The target is a DUF4440 domain-containing protein from Bacteroidota.

Target sequence: MSSIILNEQKILDIENQLREAMQKSDVGILDQLLHDDLLFVLSDGEVITKEMDLETHRSGNLVLEEITSSIDSVKQIGENVVVTLSSKIKGKMLEQNFEGNFRYLRVWKMFDGQLKVIAGSCVAI

Starting nanobody, numbered sequentially along the chain: QVQLQESGGGLVQPGGSLRLSCAASGTRVTLHLMGWYRQAPGKERELVASINYLDITVYAESVEGRFTISRDNVKNTLYLQMNSLKPEDTAMYYCRDVDTGSWGQGTQVTVSS

Backbone model:
């Protein structure tokens, strides 16, 4: 099929896969779900890459133990799907507990039958 | 090469405040996991506070509510604001880029009457 029909349930499923991979620090699954040329913009204007994000998980220095997410909006725009969501995260950084609230924007695009994140942002709220 | 230079230490009375600075080069304090550590005489070096690129911060229990870690992207500088200082906060304080394993030279903080 040369075009892909995306529905809300498929987006909910892929977002859940990403969330679970983040909770398990499953770099293999994260590598599959994140496009190699991915860019994130942080609230201070810095831009990070896929490899920087993967290394955070590989290092074990940040562990996201509980992620509770609520999708705020889903918009399909051509071959892309733009998602915004809010998450409450509890975890450890350098073995010290933290908890925080975050707003995400992610852009998903289909590549050869697989959805991948191509752009996004994450800000603390 | 990552270089980290701490400053702002000194002698202060109990209850006082100090602000430590860590000027960085060869790294970006906003993009790396950065931390402040301290070592008191006869003790092991311990984490005091850290911050990562998502602005997630953590603090040692002994300093939570009194110390604040922050950074300035323009100056590429990490800060530790230390309020309500106690004699047990006396230590050499070190800046660290955890992602590269680099350490600064340290700055002494002494809290004494």
């Amino acid at each position: 099929m040369s075009s892909i029909i995306l529905n809300e349930q498929k987006i909910l499923d892929i977002e859940n896969q990403l969330r679970e991979a983040m909770q398990k620090s499953d770099v293999g699954i994260l590598d599959q779900l994140l496009h190699d040329d991915l860019l994130f913009v942080l609230s201070d204007g810095e831009v990070i890459t896929k490899e920087m994000d993967l290394e955070t998980h590989r290092s074990g220095n940040l562990v996201l133990e509980e992620i509770t997410s609520s999708i705020d909006s889903v918009k399909q725009i051509g071959e892309n799907v733009v998602v915004t969501l809010s998450s409450k995260i509890k975890g450890k950084m350098l073995e010290q507990n933290f908890e925080g609230n975050f707003r995400y924007l992610r852009v998903w695009k289909m590549f050869d039958g697989q959805l991948k994140v191509i752009a996004g942002s994450c800000v603390a709220i | 090469q990552v270089q980290l230079q701490e400053s702002g230490g000194g002698l202060v009375q109990p209850g006082g405040s100090l602000r430590l600075s860590c000027a960085a080069s060869g790294t970006r304090v906003t993009l790396h996991l950065m931390g402040w550590y301290r070592q008191a005489p006869g003790k092991e070096r311990e984490l005091v506070a850290s911050i990562n690129y998502l602005d997630i911060t953590v603090y040692a229990e002994s300093v939570e509510g009194r110390f604040t870690i922050s950074r300035d992207n323009v100056k590429n500088t990490l800060y530790l604001q230390m309020n309500s200082l106690k004699p047990e906060d006396t230590a050499m304080y070190y800046c660290r880029d955890v992602d590269t394993g680099s350490w600064g030279q340290g700055t002494q903080v002494t809290v004494s009457s």

Nothing was assayed, and every structure and effect on binding described here is a model's prediction.

The first mutant paired L33R with I56V, and the predicted call was much worse. In the starting binder, L33 in CDR1 lay against target N61, M93 and L94, while I56 in CDR2 nestled among target L62, M93, F98 and F102. The mutant could not be placed reliably. A charge on this greasy surface or a smaller side chain in the pocket could each have been responsible.

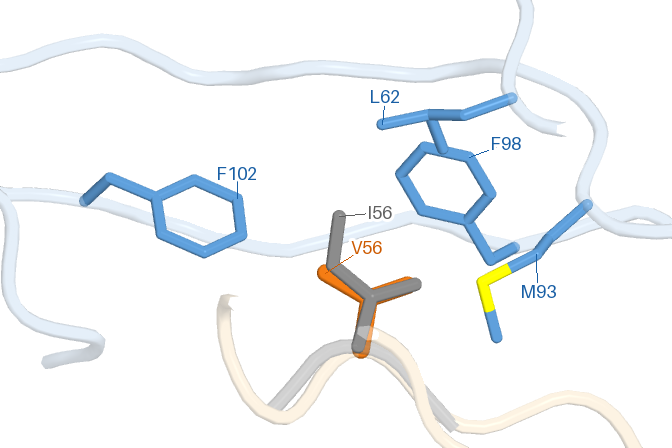
I56V laid onto the earlier pose beside target L62, M93, F98 and F102, with the old side chain gray, the new one orange and target residues blue. In every panel, a dashed line is a polar contact in that particular model; the text follows the consensus of the predictions, so the two can differ.

For the L33Y and N52I mutant, predicted affinity fell relative to the current lead, still the starting design. Binder Y33 traded target N61 for Q96, and I52 in CDR2 added target F98 to its contact with M93. However, the pose shifted, and although new packing appeared elsewhere, target E46 lost its salt bridge to binder R28 and its hydrogen bond to T30. The added bulk may have levered CDR1 out of place.

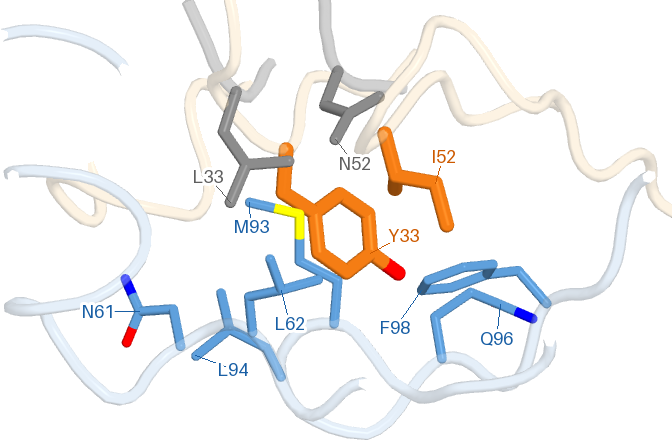
L33Y and N52I with target N61, L62, M93, L94, Q96 and F98.

T30I was modeled next, and it appeared to impair binding. Binder T30 in CDR1 had touched target D44 and E46 and hydrogen-bonded to the latter. Isoleucine kept only a packing contact with E46, which suggested that this acidic patch was better served by a hydroxyl than by hydrocarbon.

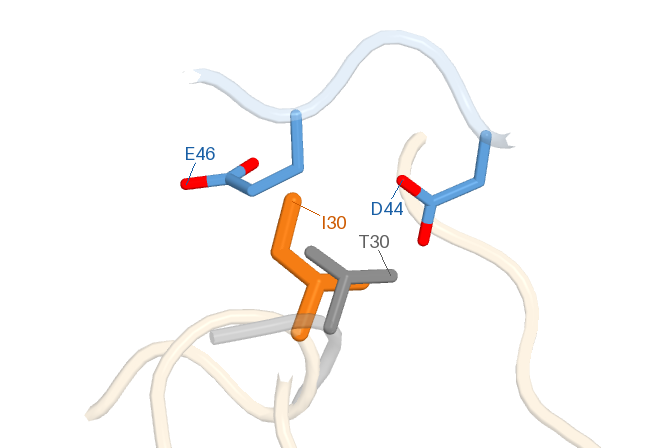
T30I with target D44 and E46.

Relative to the current lead, L31F with I56Y made the nanobody a far poorer predicted binder. Binder L31 in CDR1 had rested on target E46 and M52, and I56 had occupied the hydrophobic pocket. With aromatic rings at both sites, no dependable pose emerged. Crowding was plausible, but I could not assign it to either substitution.

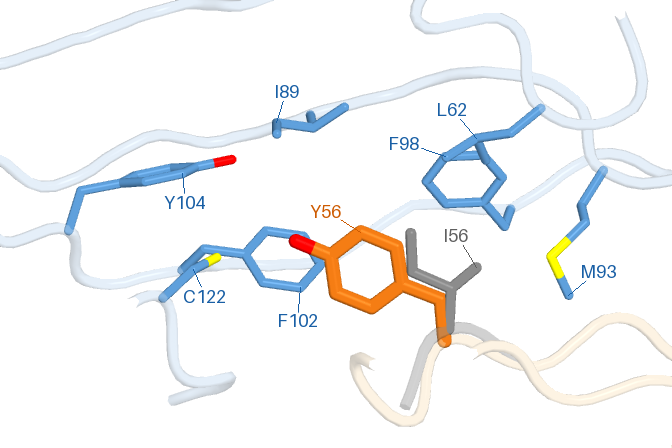
I56Y laid onto the earlier pose among target residues including L62, M93, F98 and F102.

In the Y53M mutant, the binder's predicted hold on the target was stronger. Binder Y53 in CDR2 had contacted target L42, I48 and T56 and hydrogen-bonded to target D53. Methionine gave up that bond but kept the packing and added target M52, while neighboring binder L54 settled onto target L42. A flexible, nonpolar chain perhaps let the loop seat better. This mutant became the current lead.

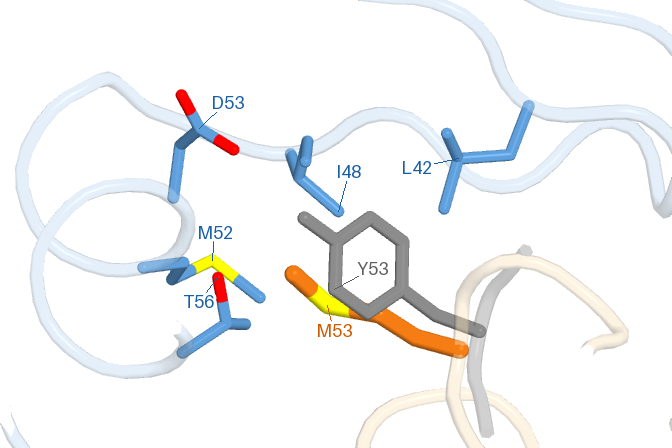
Y53M with target L42, I48, M52, D53 and T56.

The L31M and T57D mutant showed greatly reduced predicted binding. Binder M31 retained target E46 and M52 and gained I48, but binder M53 lost target T56. In CDR2, T57 had only grazed target M93 and F98, and aspartate grazed M93 alone. These small changes did not explain so large a drop, though a charge beside a hydrophobic patch might have contributed.

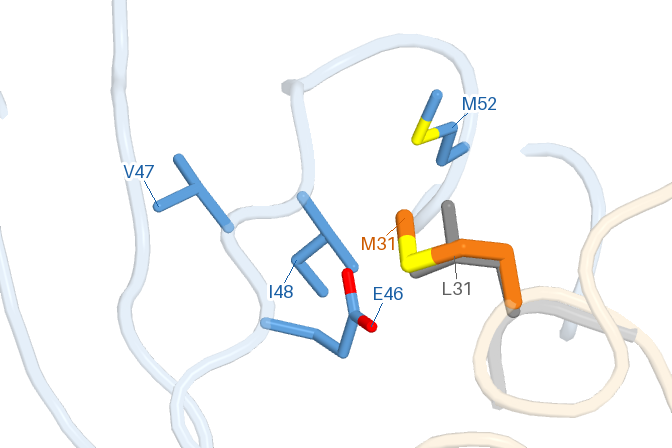
L31M with target E46, V47, I48 and M52.

For D55E, the predicted call was no difference. The longer side chain in the binder's CDR2 made a hydrogen bond to target S43, but its negative charge stayed close to target D44, as the aspartate's had. The likely repulsion was unrelieved, and the current lead stood.

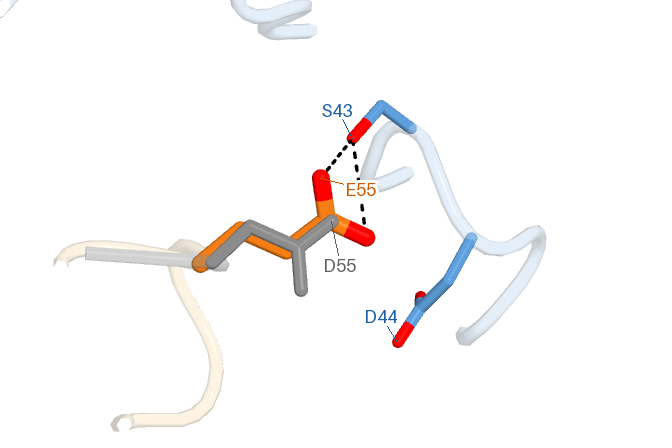
D55E with target S43 and D44.

For the R28K and T30S mutant, predicted affinity rose. Binder R28 in CDR1 only brushed target E46 in the current lead, and lysine did the same. Serine preserved the threonine's packing and hydrogen bond with E46, consistent with a hydroxyl being useful there. The new interaction was a hydrogen bond from binder framework N73 to target D44, perhaps allowed by a small adjustment of the loop. Neither substitution could be credited alone, and both were carried forward.

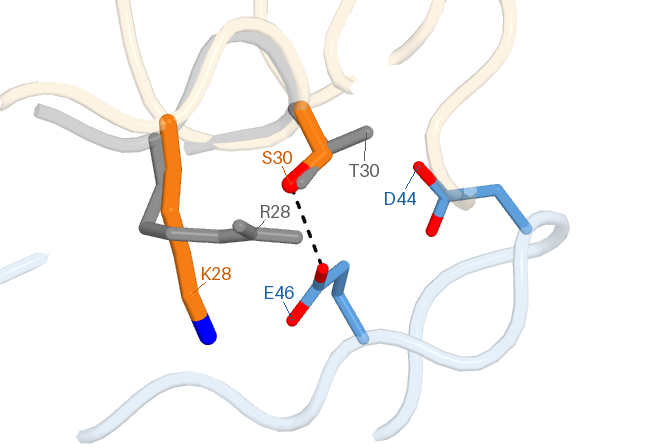
R28K and T30S with target D44 and E46.

L54K and Y59F were modeled together and appeared to impair binding severely. In the binder's CDR2, L54 had leaned on target L42, whereas Y59 scarcely reached target Q96. The model found no trustworthy arrangement for the mutant. I suspected the lysine, which put a charge against a hydrophobic strand, but this pair alone could not establish that.

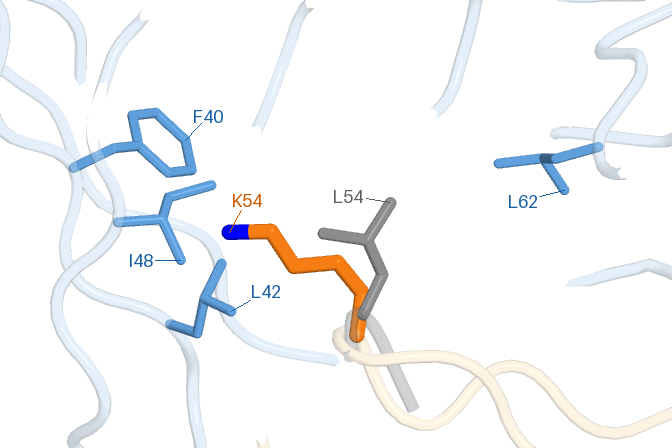
L54K laid onto the earlier pose beside target F40, L42, I48 and L62.

Relative to the current lead, I56M made the nanobody a much poorer predicted binder. Methionine touched the same target residues as isoleucine, L62, M93, F98 and F102, so the contacts did not account for the loss. Possibly the pocket suited the compact, branched shape of isoleucine better than a long, flexible chain.

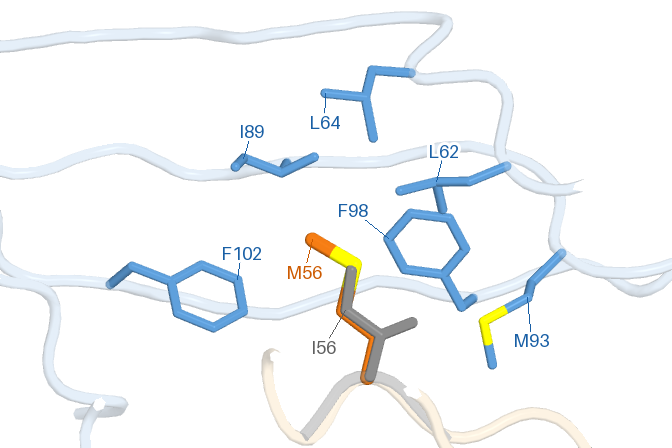
I56M among target residues including L62, M93, F98 and F102.

In the L31R mutant, the predicted hold on the target was far weaker. Arginine kept the leucine's contact with target M52, formed a salt bridge with target E46 and hydrogen-bonded to the backbone of target V47. Those bonds looked attractive, but they may not have repaid the cost of stripping water from a charged group and giving up leucine's nonpolar fit.

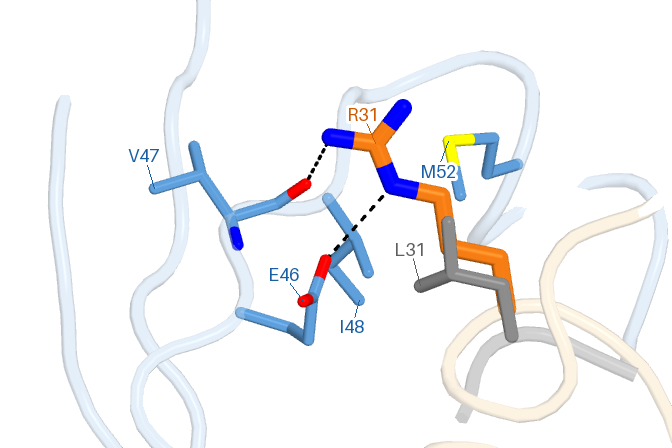
L31R with target E46, V47, I48 and M52.

The I56F mutant showed sharply reduced predicted binding. Phenylalanine also met target L62, M93, F98 and F102, so again the contacts were uninformative. With two hydrophobic replacements now faring badly on their own, I inferred that this pocket selected for shape as well as greasiness.

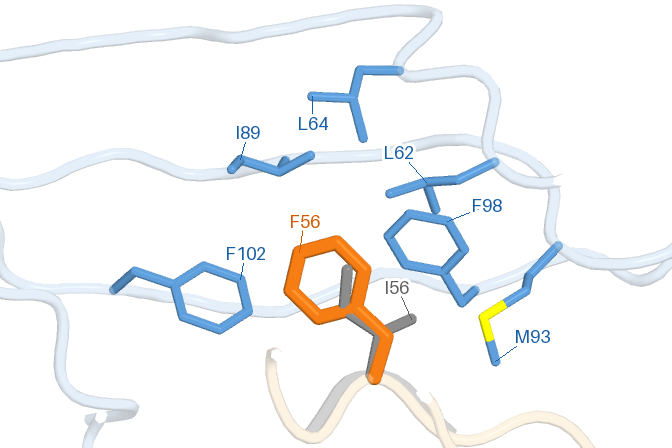
I56F among target residues including L62, M93, F98 and F102.

For L31A, the predicted call was much worse. Alanine removed most of the side chain that had rested on target E46 and M52, and the binder no longer had a credible pose. Taken with the arginine result and the paired phenylalanine and methionine mutants, this suggested a site closely matched to leucine's size and shape.

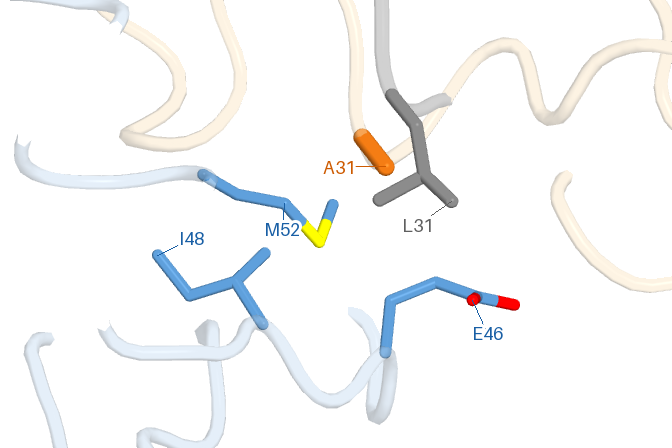
L31A with target E46, I48 and M52.

For the L54Y and D55E mutant, predicted affinity rose. Binder L54 had reached only target L42, whereas tyrosine covered L42, I48 and T56 and hydrogen-bonded to target D53. These were the same partners that the original binder Y53 had used, now engaged from the next position with M53 alongside. Binder E55 lacked the hydrogen bond to target S43 that D55 made in the current lead, and it sat near target D44. Since D55E alone had been neutral in an earlier background, tyrosine was the likelier source of the gain. Both substitutions entered the current lead.

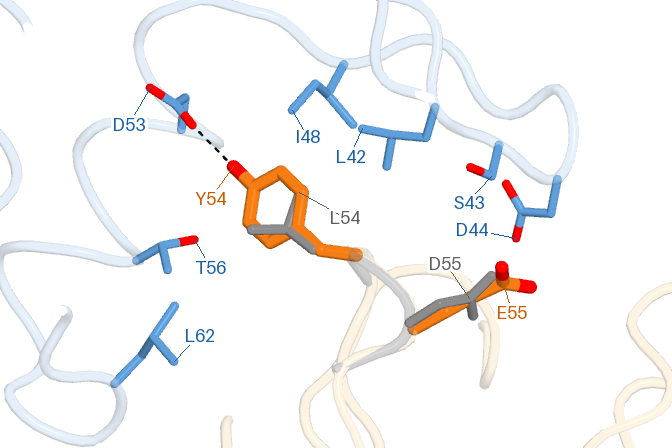
L54Y and D55E with target L42, S43, D44, I48, D53, T56 and L62.

M53L, when modeled, appeared to leave binding essentially unaffected. Leucine kept the methionine's contacts with target L42 and I48 and added T56. The site seemed content with either medium-sized nonpolar side chain, and methionine was retained.

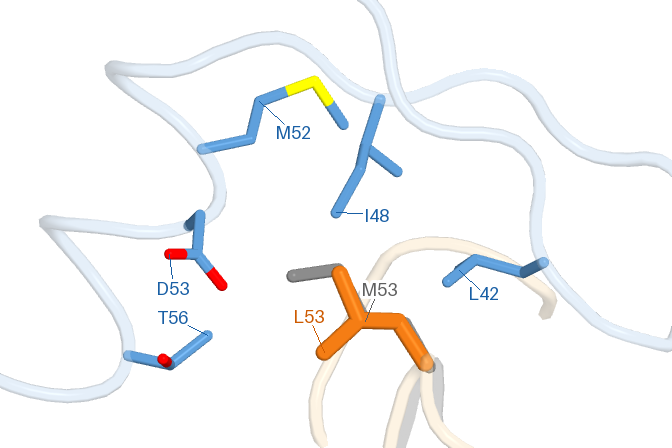
M53L with target L42, I48, M52, D53 and T56.

Relative to the current lead, Y59F made the nanobody a roughly equivalent predicted binder. Either ring only skimmed target Q96, so the hydroxyl seemed dispensable. This also pointed to L54K as the damaging half of the earlier pair, although the background had since changed. Y59 stayed.

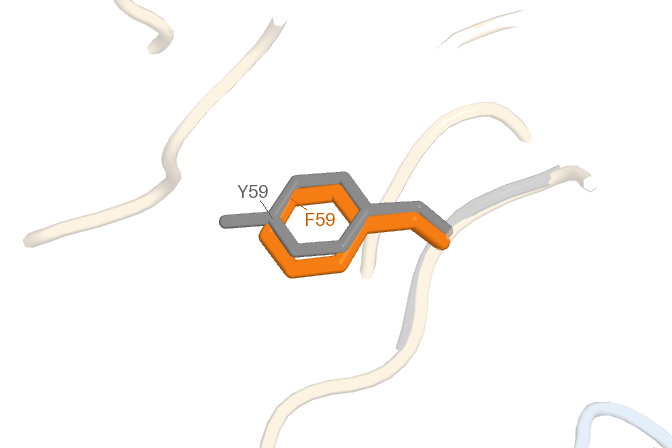
Y59F, with no target residue close enough to be drawn.

In the Y54V mutant, the predicted hold on the target was weaker. Valine touched only target L42, losing I48, T56 and the hydrogen bond to target D53. Binder E55 picked up a hydrogen bond to target S43, which evidently did not compensate. This single substitution supported the idea that tyrosine's reach and hydroxyl were valuable here.

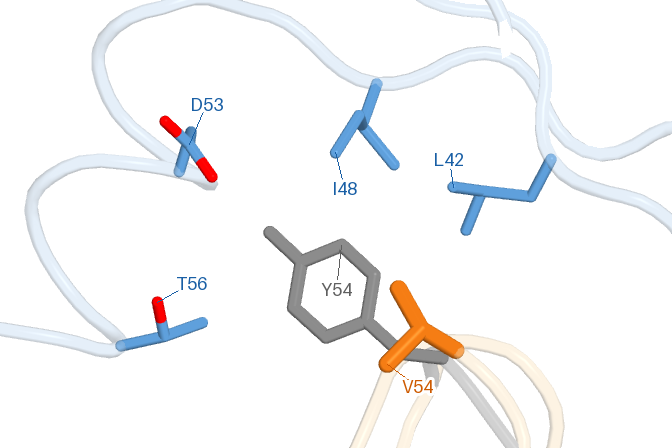
Y54V with target L42, I48, D53 and T56.

The best design overall carried R28K, T30S, Y53M, L54Y and D55E. It was predicted to bind far better than the starting nanobody, and its interface was modeled with confidence.

Final sequence: QVQLQESGGGLVQPGGSLRLSCAASGTKVSLHLMGWYRQAPGKERELVASINMYEITVYAESVEGRFTISRDNVKNTLYLQMNSLKPEDTAMYYCRDVDTGSWGQGTQVTVSS

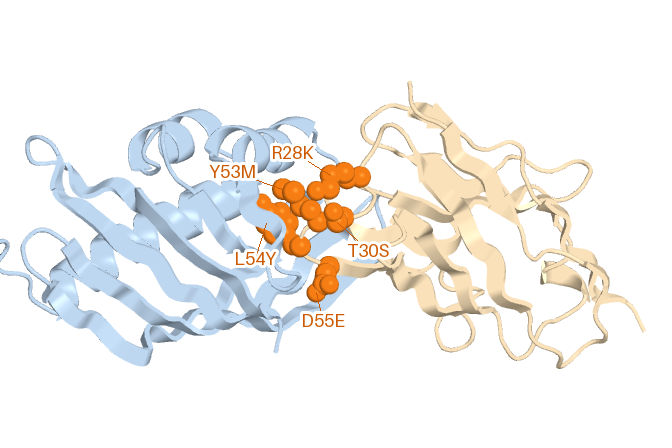
The whole final complex, with the target pale blue, the binder pale orange and the side chains that differ from the start as orange spheres.

The predictions favored a binder that covered two hydrophobic patches with well-fitted side chains. On one, binder I56 filled the pocket of target L62, M93, F98 and F102, while binder L33, L47, N52, V58 and V98 lined the surface around target M93 and L94. On the other, target L42 and I48 favored methionine or leucine at binder position 53 and, at 54, a tyrosine able to reach target D53. Nearby, position 31 favored leucine against target E46 and M52.

The acidic edge of the target favored hydrogen-bond donors and suitably placed positive charge. In the final model, target E46 took a hydrogen bond from binder S30 and a salt bridge from K28, while target D44 engaged framework R71 and N73. Position 55 accepted either acidic residue, and position 59 either aromatic one tried.

The predictions argued against replacing binder L31 or I56, removing the hydroxyl at 30, or putting a small side chain at 54. Less certainly, because those substitutions came in pairs, they also disfavored charges at 33, 54 and 57 and extra bulk at 33 and 52.